# A minibinder against a tail fiber assembly protein

A tyrosine on one of the target's strands marks this site, lying where the binder's first helix, the loop after it and its fourth helix converge. The target is a tail fiber assembly protein from Enterobacterales, and the binder has 94 residues.

Target sequence: MKLTDENKRKPVITLHSIMEGSSSITQVFYDEDGDWQFFDSEIISETDYMVVGVNQIISVDNSLLFLPDMSLGEKVQRTSKSGGWEKF

Starting binder: MEEELKEEFEREKTAVISFARLLKRLRSRSGFRIEVLEEEELERFEELVEELDESDDPKSIAESLEKIESFFSDKGHLGSLFKDYVSAKLEEDQ

Here is the predicted structure of the unmutated complex.
Amino acid sequence: MKLTDENKRKPVITLHSIMEGSSSITQVFYDEDGDWQFFDSEIISETDYMVVGVNQIISVDNSLLFLPDMSLGEKVQRTSKSGGWEKF
Amino acid sequence: MEEELKEEFEREKTAVISFARLLKRLRSRSGFRIEVLEEEELERFEELVEELDESDDPKSIAESLEKIESFFSDKGHLGSLFKDYVSAKLEEDQ
């Protein structure tokens, strides 16, 4: 699945800190149910989880256009916003 | 009652079960990155989800959904996450 092929309003999980620009997306999950999660590599507080649409997360981080085609259950990471995505 | 109401309850049931799986993945993936629920509360939630999953008629589905909504009513930000996720899932195809 390519993120850019998803419904623009499909709900995904991310962090307030990412949406505010105080943290960067370094981990992407495409889970066994076909749902997406976008996190940094920090310890996550319960109050930081939030729901946004696919269009909103791409708008915050245009580098997500370069995500690989992901199979169910795959997860990728990078060391920085300018780094390449690596499965893990 | 029409098939539209039955379909609506079934869609909500599906969205709630999807959230339950998501929550389990978030806890598993992060280890102890967050304190989402106490162990007893997690056990209660899993029981409610199992009851929902076993509910096949609109009345049973609605009753089970109401218990889950009540469960989240005093969970603060987790309750907000639950409501936002389910609402967005139901609106995705609109």

Every structure and binding outcome here comes from computation, not from experiment. Each variant mutates the binder and is compared with the working design, the best one up to that point.

## A88T

A88, on the binder's fourth helix, rests against target P11. The variant's predicted engagement with the target fades. Threonine keeps P11 and also reaches target V51, so lost contact is not the explanation. Its branched, polar side chain may suit this helical position less well than alanine, which stays.

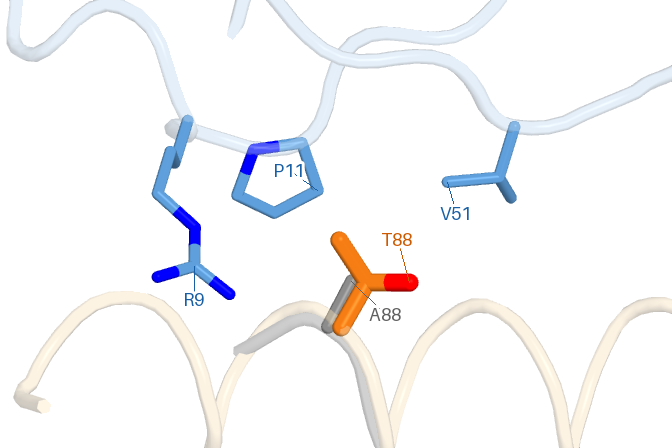
A88T beside target R9, P11 and V51, with the old side chain gray, the new one orange and target residues blue. Each close-up shows one of several predicted models, with close polar atoms joined by dashes; only those that persist from model to model count as bonds in the text.

## H77D

H77, earlier in the same helix, lies against target T47. With H77D, the binder is predicted to hold the target about as firmly. Aspartate still meets T47, suggesting that this contact does not require a ring. The mutation is not kept.

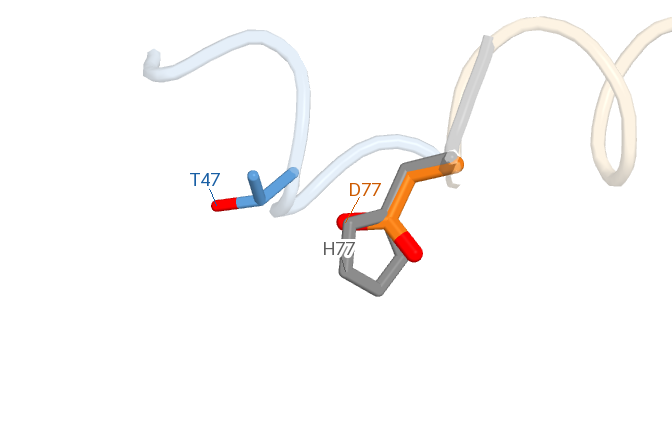
H77D with target T47.

## L22I and L26K

Both leucines are on the binder's first helix, L22 touching target I13 and Q37, and L26 touching target F39 and Y49. The predicted change in binding is a large decrease. I22 retains only I13, K26 finds no stable partner, and binder R29 loses target F29 and Q37. A charge facing two aromatic rings is the likelier culprit, though the pair does not separate the effects. Both are discarded.

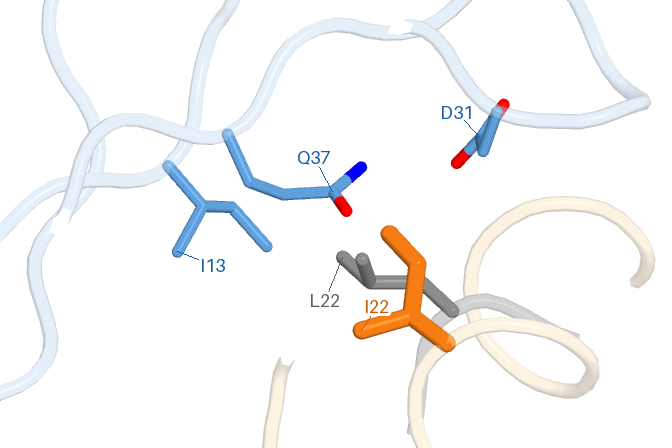
L22I with target I13, D31 and Q37.

## L22V

Here L22, the neighbor of target I13 and Q37, changes alone. Judged against the working design, the predicted effect is an improvement. Valine keeps I13 and meets target D35 in place of Q37, while binder L26 also reaches I13. A side chain branched near the backbone may seat this helix better, even though binder R25 and K89 each give up a salt bridge. L22V enters the working design.

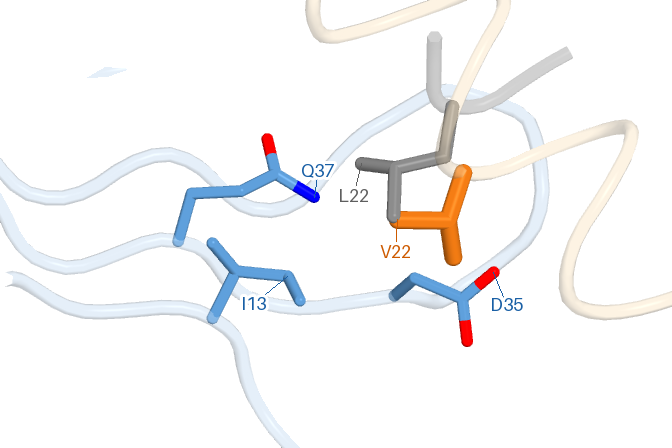
L22V with target I13, D35 and Q37.

## V22I

The binder's V22 sits against target I13 and D35. Built from the working design, the V22I variant is predicted to be the stronger binder. Isoleucine keeps the same partners, and binder R25 regains its salt bridge to target D31. The extra carbon may fill the space better while preserving valine's branching. I22 is carried forward, and its success points to L26K as the cause of the earlier pair's loss.

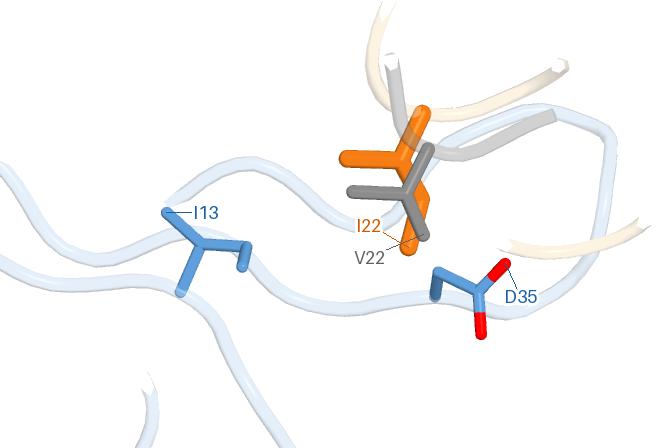
V22I with target I13 and D35.

## R29L

R29, in the loop after the binder's first helix, lies against target F29 and hydrogen-bonds to target Q37. The variant's predicted affinity sinks far below the working design's. Leucine touches F29 and target F39 but cannot make the hydrogen bond, and binder R33 and I34 lose packing too. Arginine probably steadies the loop by combining a long nonpolar stem with a polar tip, and it stays.

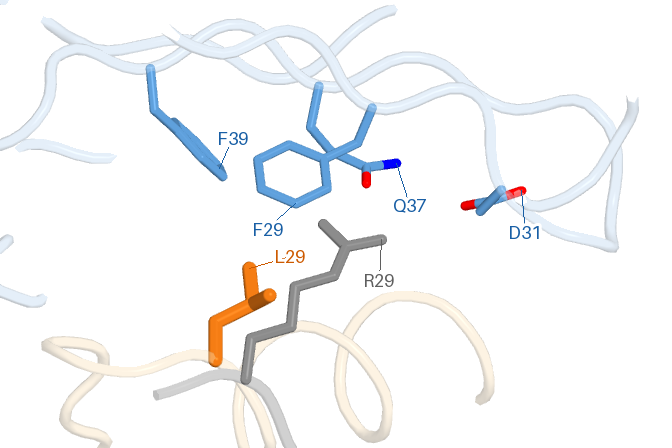
R29L with target F29, D31, Q37 and F39.

## E92W

Near the end of the binder's fourth helix, E92 touches target N7, K10 and P11, with a backbone hydrogen bond to N7. Predicted engagement with the target fades sharply. Tryptophan has the same neighbors, but the hydrogen bond is gone. The bulky ring may push the helix end out of position against this target loop. E92 is retained.

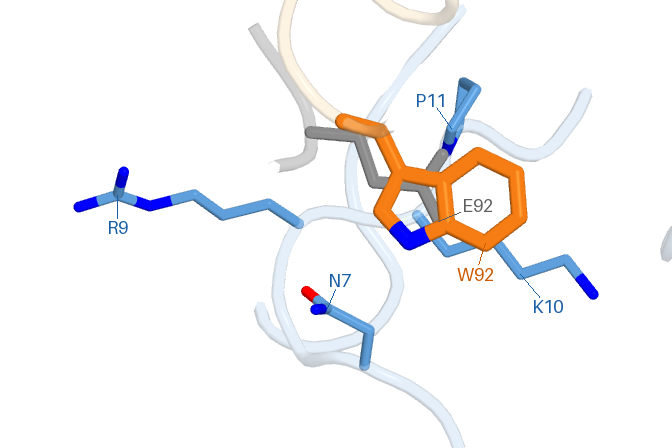
E92W with target N7, R9, K10 and P11.

## E92Q

The same glutamate, bonded to target N7 and lying along K10 and P11, now becomes its amide. The binder is expected to hold the target about as firmly. Glutamine preserves the backbone bond and touches target R9, K10 and P11. Taken with tryptophan, this suggests that a slender shape matters more here than negative charge. The working design is unchanged.

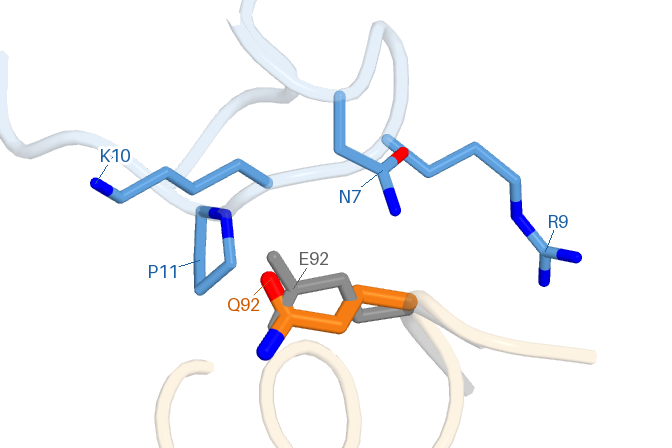
E92Q with target N7, R9, K10 and P11.

## Y85I

Y85, on the binder's fourth helix, spans target P11 and V51. The computed change in binding is a large decrease. Isoleucine touches target I13 and V51 but leaves P11, and binder E92 loses its backbone bond to target N7. Aromatic rings pack well against proline, so tyrosine may help anchor this end of the helix. It stays.

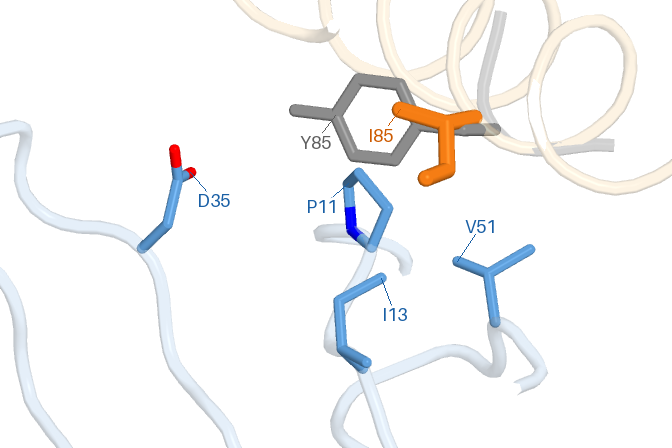
Y85I with target P11, I13, D35 and V51.

## E35P and V36I

These binder loop residues both make backbone hydrogen bonds to target E46, and V36 also leans on it. Against the working design, the predicted effect is a reduction in binding. P35 only grazes E46, while I36 touches E46 and target Y49, and both hydrogen bonds disappear. Proline has no backbone NH to donate and may distort the loop, but either mutation could contribute. Neither is kept.

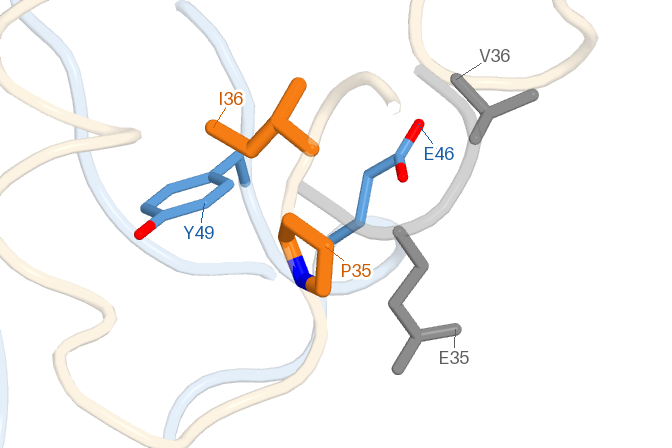
V36I and E35P with target E46 and Y49, the old binder laid onto the new pose.

## E91K

The binder's E91, late in the fourth helix, makes a backbone hydrogen bond to target R9. This variant is predicted to be neither the stronger nor the weaker binder. Lysine hardly reaches R9, but binder E92 now packs against it, perhaps compensating. The charge at position 91 seems to matter little, and glutamate remains.

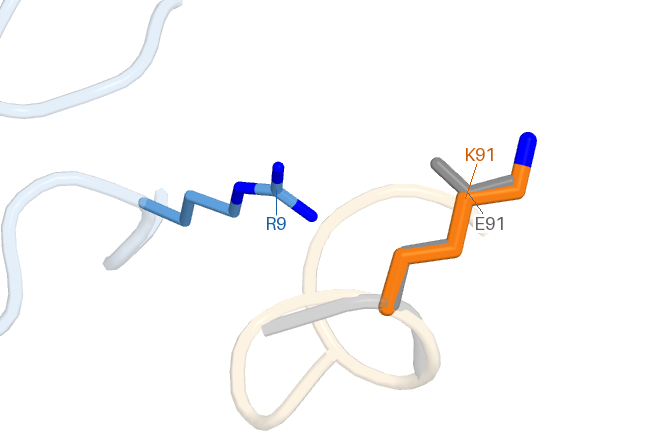
E91K with target R9.

## R25Q

R25, on the binder's first helix, touches target D31 and E32 and forms salt bridges with target D31 and D33. The variant's affinity is expected to sink below the working design's. Glutamine hydrogen-bonds to target D31 and Q37, and binder R21 picks up a bridge to D33. Neutral hydrogen bonds apparently cannot replace a positive charge facing this acidic turn, so R25 stays.

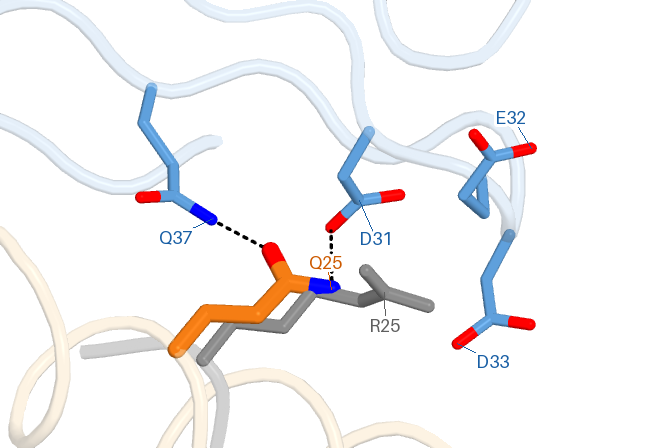
R25Q with target D31, E32, D33 and Q37.

## S18R and V36S

S18, on the binder's first helix, only brushes target D35, while the loop's V36 rests on target E46 and bonds to it through the backbone. Predicted engagement with the target intensifies. R18 forms a salt bridge with D35, lies against target D33 and hydrogen-bonds to its backbone, although it also approaches the like charge of target K10. S36 keeps the backbone bond and adds a side-chain hydrogen bond to E46.

Elsewhere, binder R21 bridges to D33 and binder Y85 hydrogen-bonds to D35. Both mutations offer acidic residues a suitable partner, so neither can be credited alone. Both join the working design.

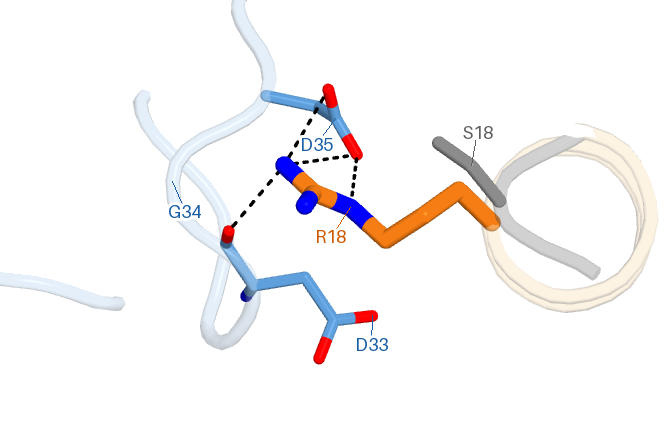
S18R with target D33, G34 and D35.

## L26I

The binder's L26 sits on the rings of target F39 and Y49. With L26I, the modelled binder holds the target about as firmly. Isoleucine meets both rings, as lysine did not, suggesting that nonpolar character counts for more than exact shape. Leucine is retained.

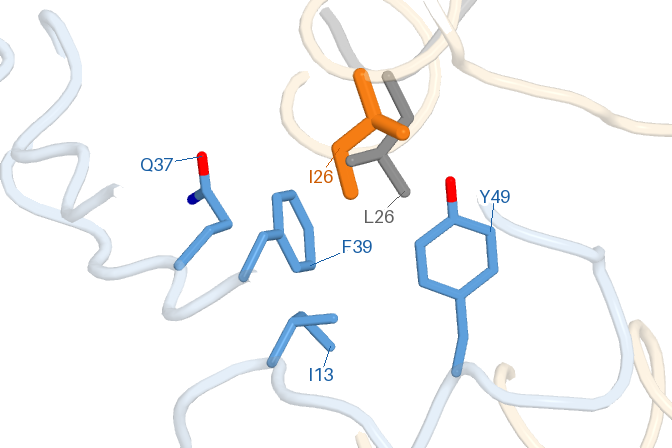
L26I with target I13, Q37, F39 and Y49.

## R29L and H77D

Binder R29 touches target F29 and bonds to Q37. Binder H77 lies against target T47 and, in this working design, also hydrogen-bonds to the backbone of target E46 and Y49. The predicted change in binding is a decrease. L29 keeps only F29, and D77 only T47. The earlier single mutations implicate R29L, but histidine's lost bonds may now matter too. Both are set aside.

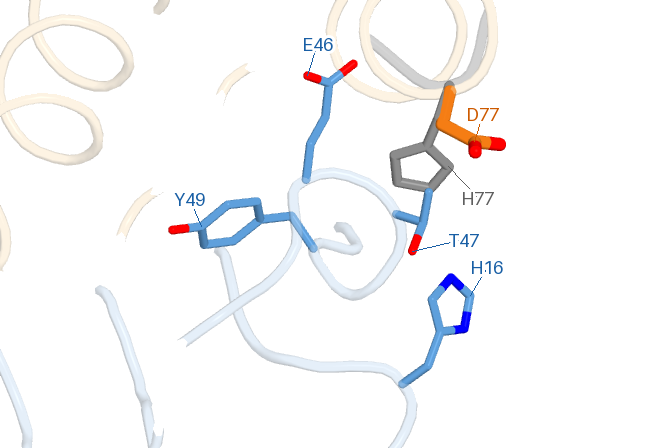
H77D with target H16, E46, T47 and Y49.

## R33K

R33, in the binder's loop, makes a backbone hydrogen bond to target Y49. Judged against the working design, the predicted effect is neutral. Lysine loses that bond and just skims target E46. It preserves the charge, but the contacts do not explain why the loss costs so little. R33 remains.

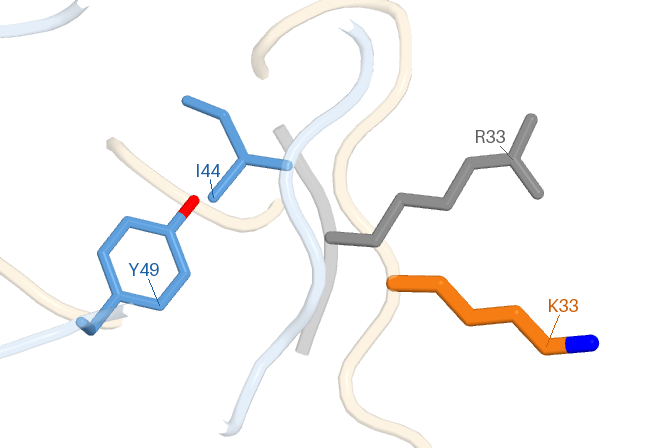
R33K with target I44 and Y49.

## F32L

F32, in the same binder loop, nestles among target F29, F39 and I44. The F32L variant is expected to bind neither more strongly nor more weakly. Leucine gives up F29 but keeps F39 and I44, so a smaller hydrophobic group seems sufficient. The working design keeps phenylalanine.

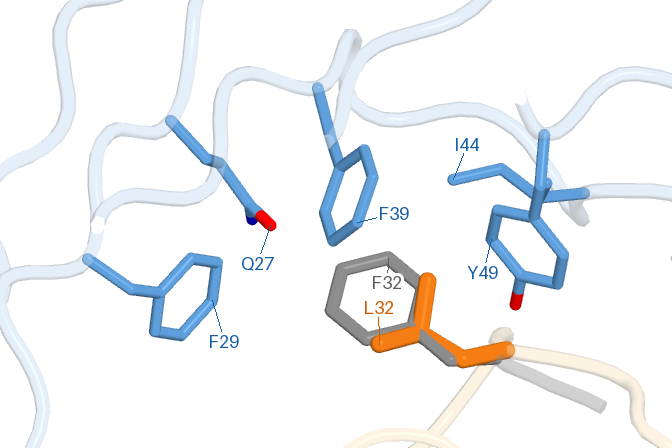
F32L with target Q27, F29, F39, I44 and Y49.

## R29P and D93E

Binder R29 contacts target F29 and Q37, while D93, in the binder's tail, hydrogen-bonds to target N7. Predicted affinity falls below that of the working design. Neither replacement makes lasting contact, and binder Q94 loses its backbone bond to target R9. Losing arginine again fits the leucine results, but the longer glutamate may also unsettle the tail. Neither mutation is adopted.

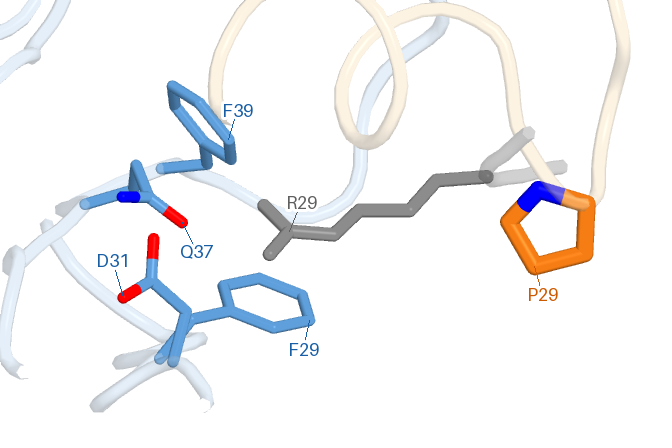
R29P with target F29, D31, Q37 and F39.

## The best design and what the target wants

The best design carries S18R, L22I and V36S. It is predicted to bind far better than the start, and its interface is modelled with confidence.

Final binder: MEEELKEEFEREKTAVIRFARILKRLRSRSGFRIESLEEEELERFEELVEELDESDDPKSIAESLEKIESFFSDKGHLGSLFKDYVSAKLEEDQ

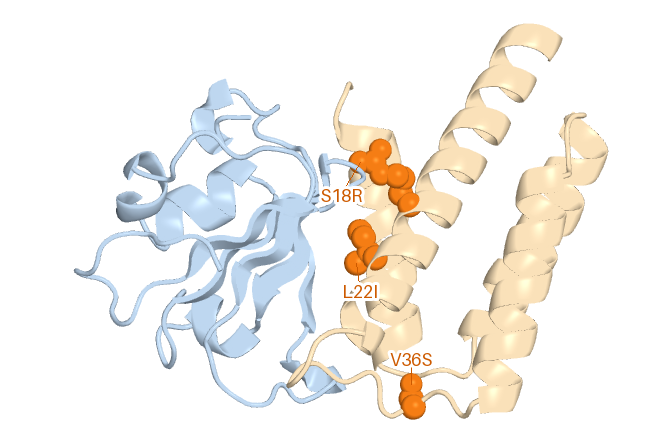
The final complex, with the target pale blue, the binder pale orange and the side chains that differ from the start as orange spheres.

The predictions favor positive charge along the first helix, where binder R18, R21 and R25 face target D31, D33 and D35. Of these arginines, only R25 is tested alone. Among them, position 22 does best with isoleucine, then valine, then leucine. Target F39 and Y49 call for a nonpolar partner at binder position 26, with leucine or isoleucine serving equally.

In the binder's loop, the predictions favor R29 reaching both target F29 and Q37, and accept phenylalanine or leucine at position 32. Positions 35 and 36 appear to need their backbone bonds to target E46, with serine at 36 supported only alongside R18. On the fourth helix, binder Y85 and A88 are preferred against target P11, and position 92 takes glutamate or glutamine.

The models argue against lysine at binder position 26, replacing arginine at 25 or 29, isoleucine at 85, threonine at 88, tryptophan at 92 and, less certainly, proline in the loop. Positions 33 and 91, and 77 in the starting design, tolerate the substitutions tried but show no predicted gain.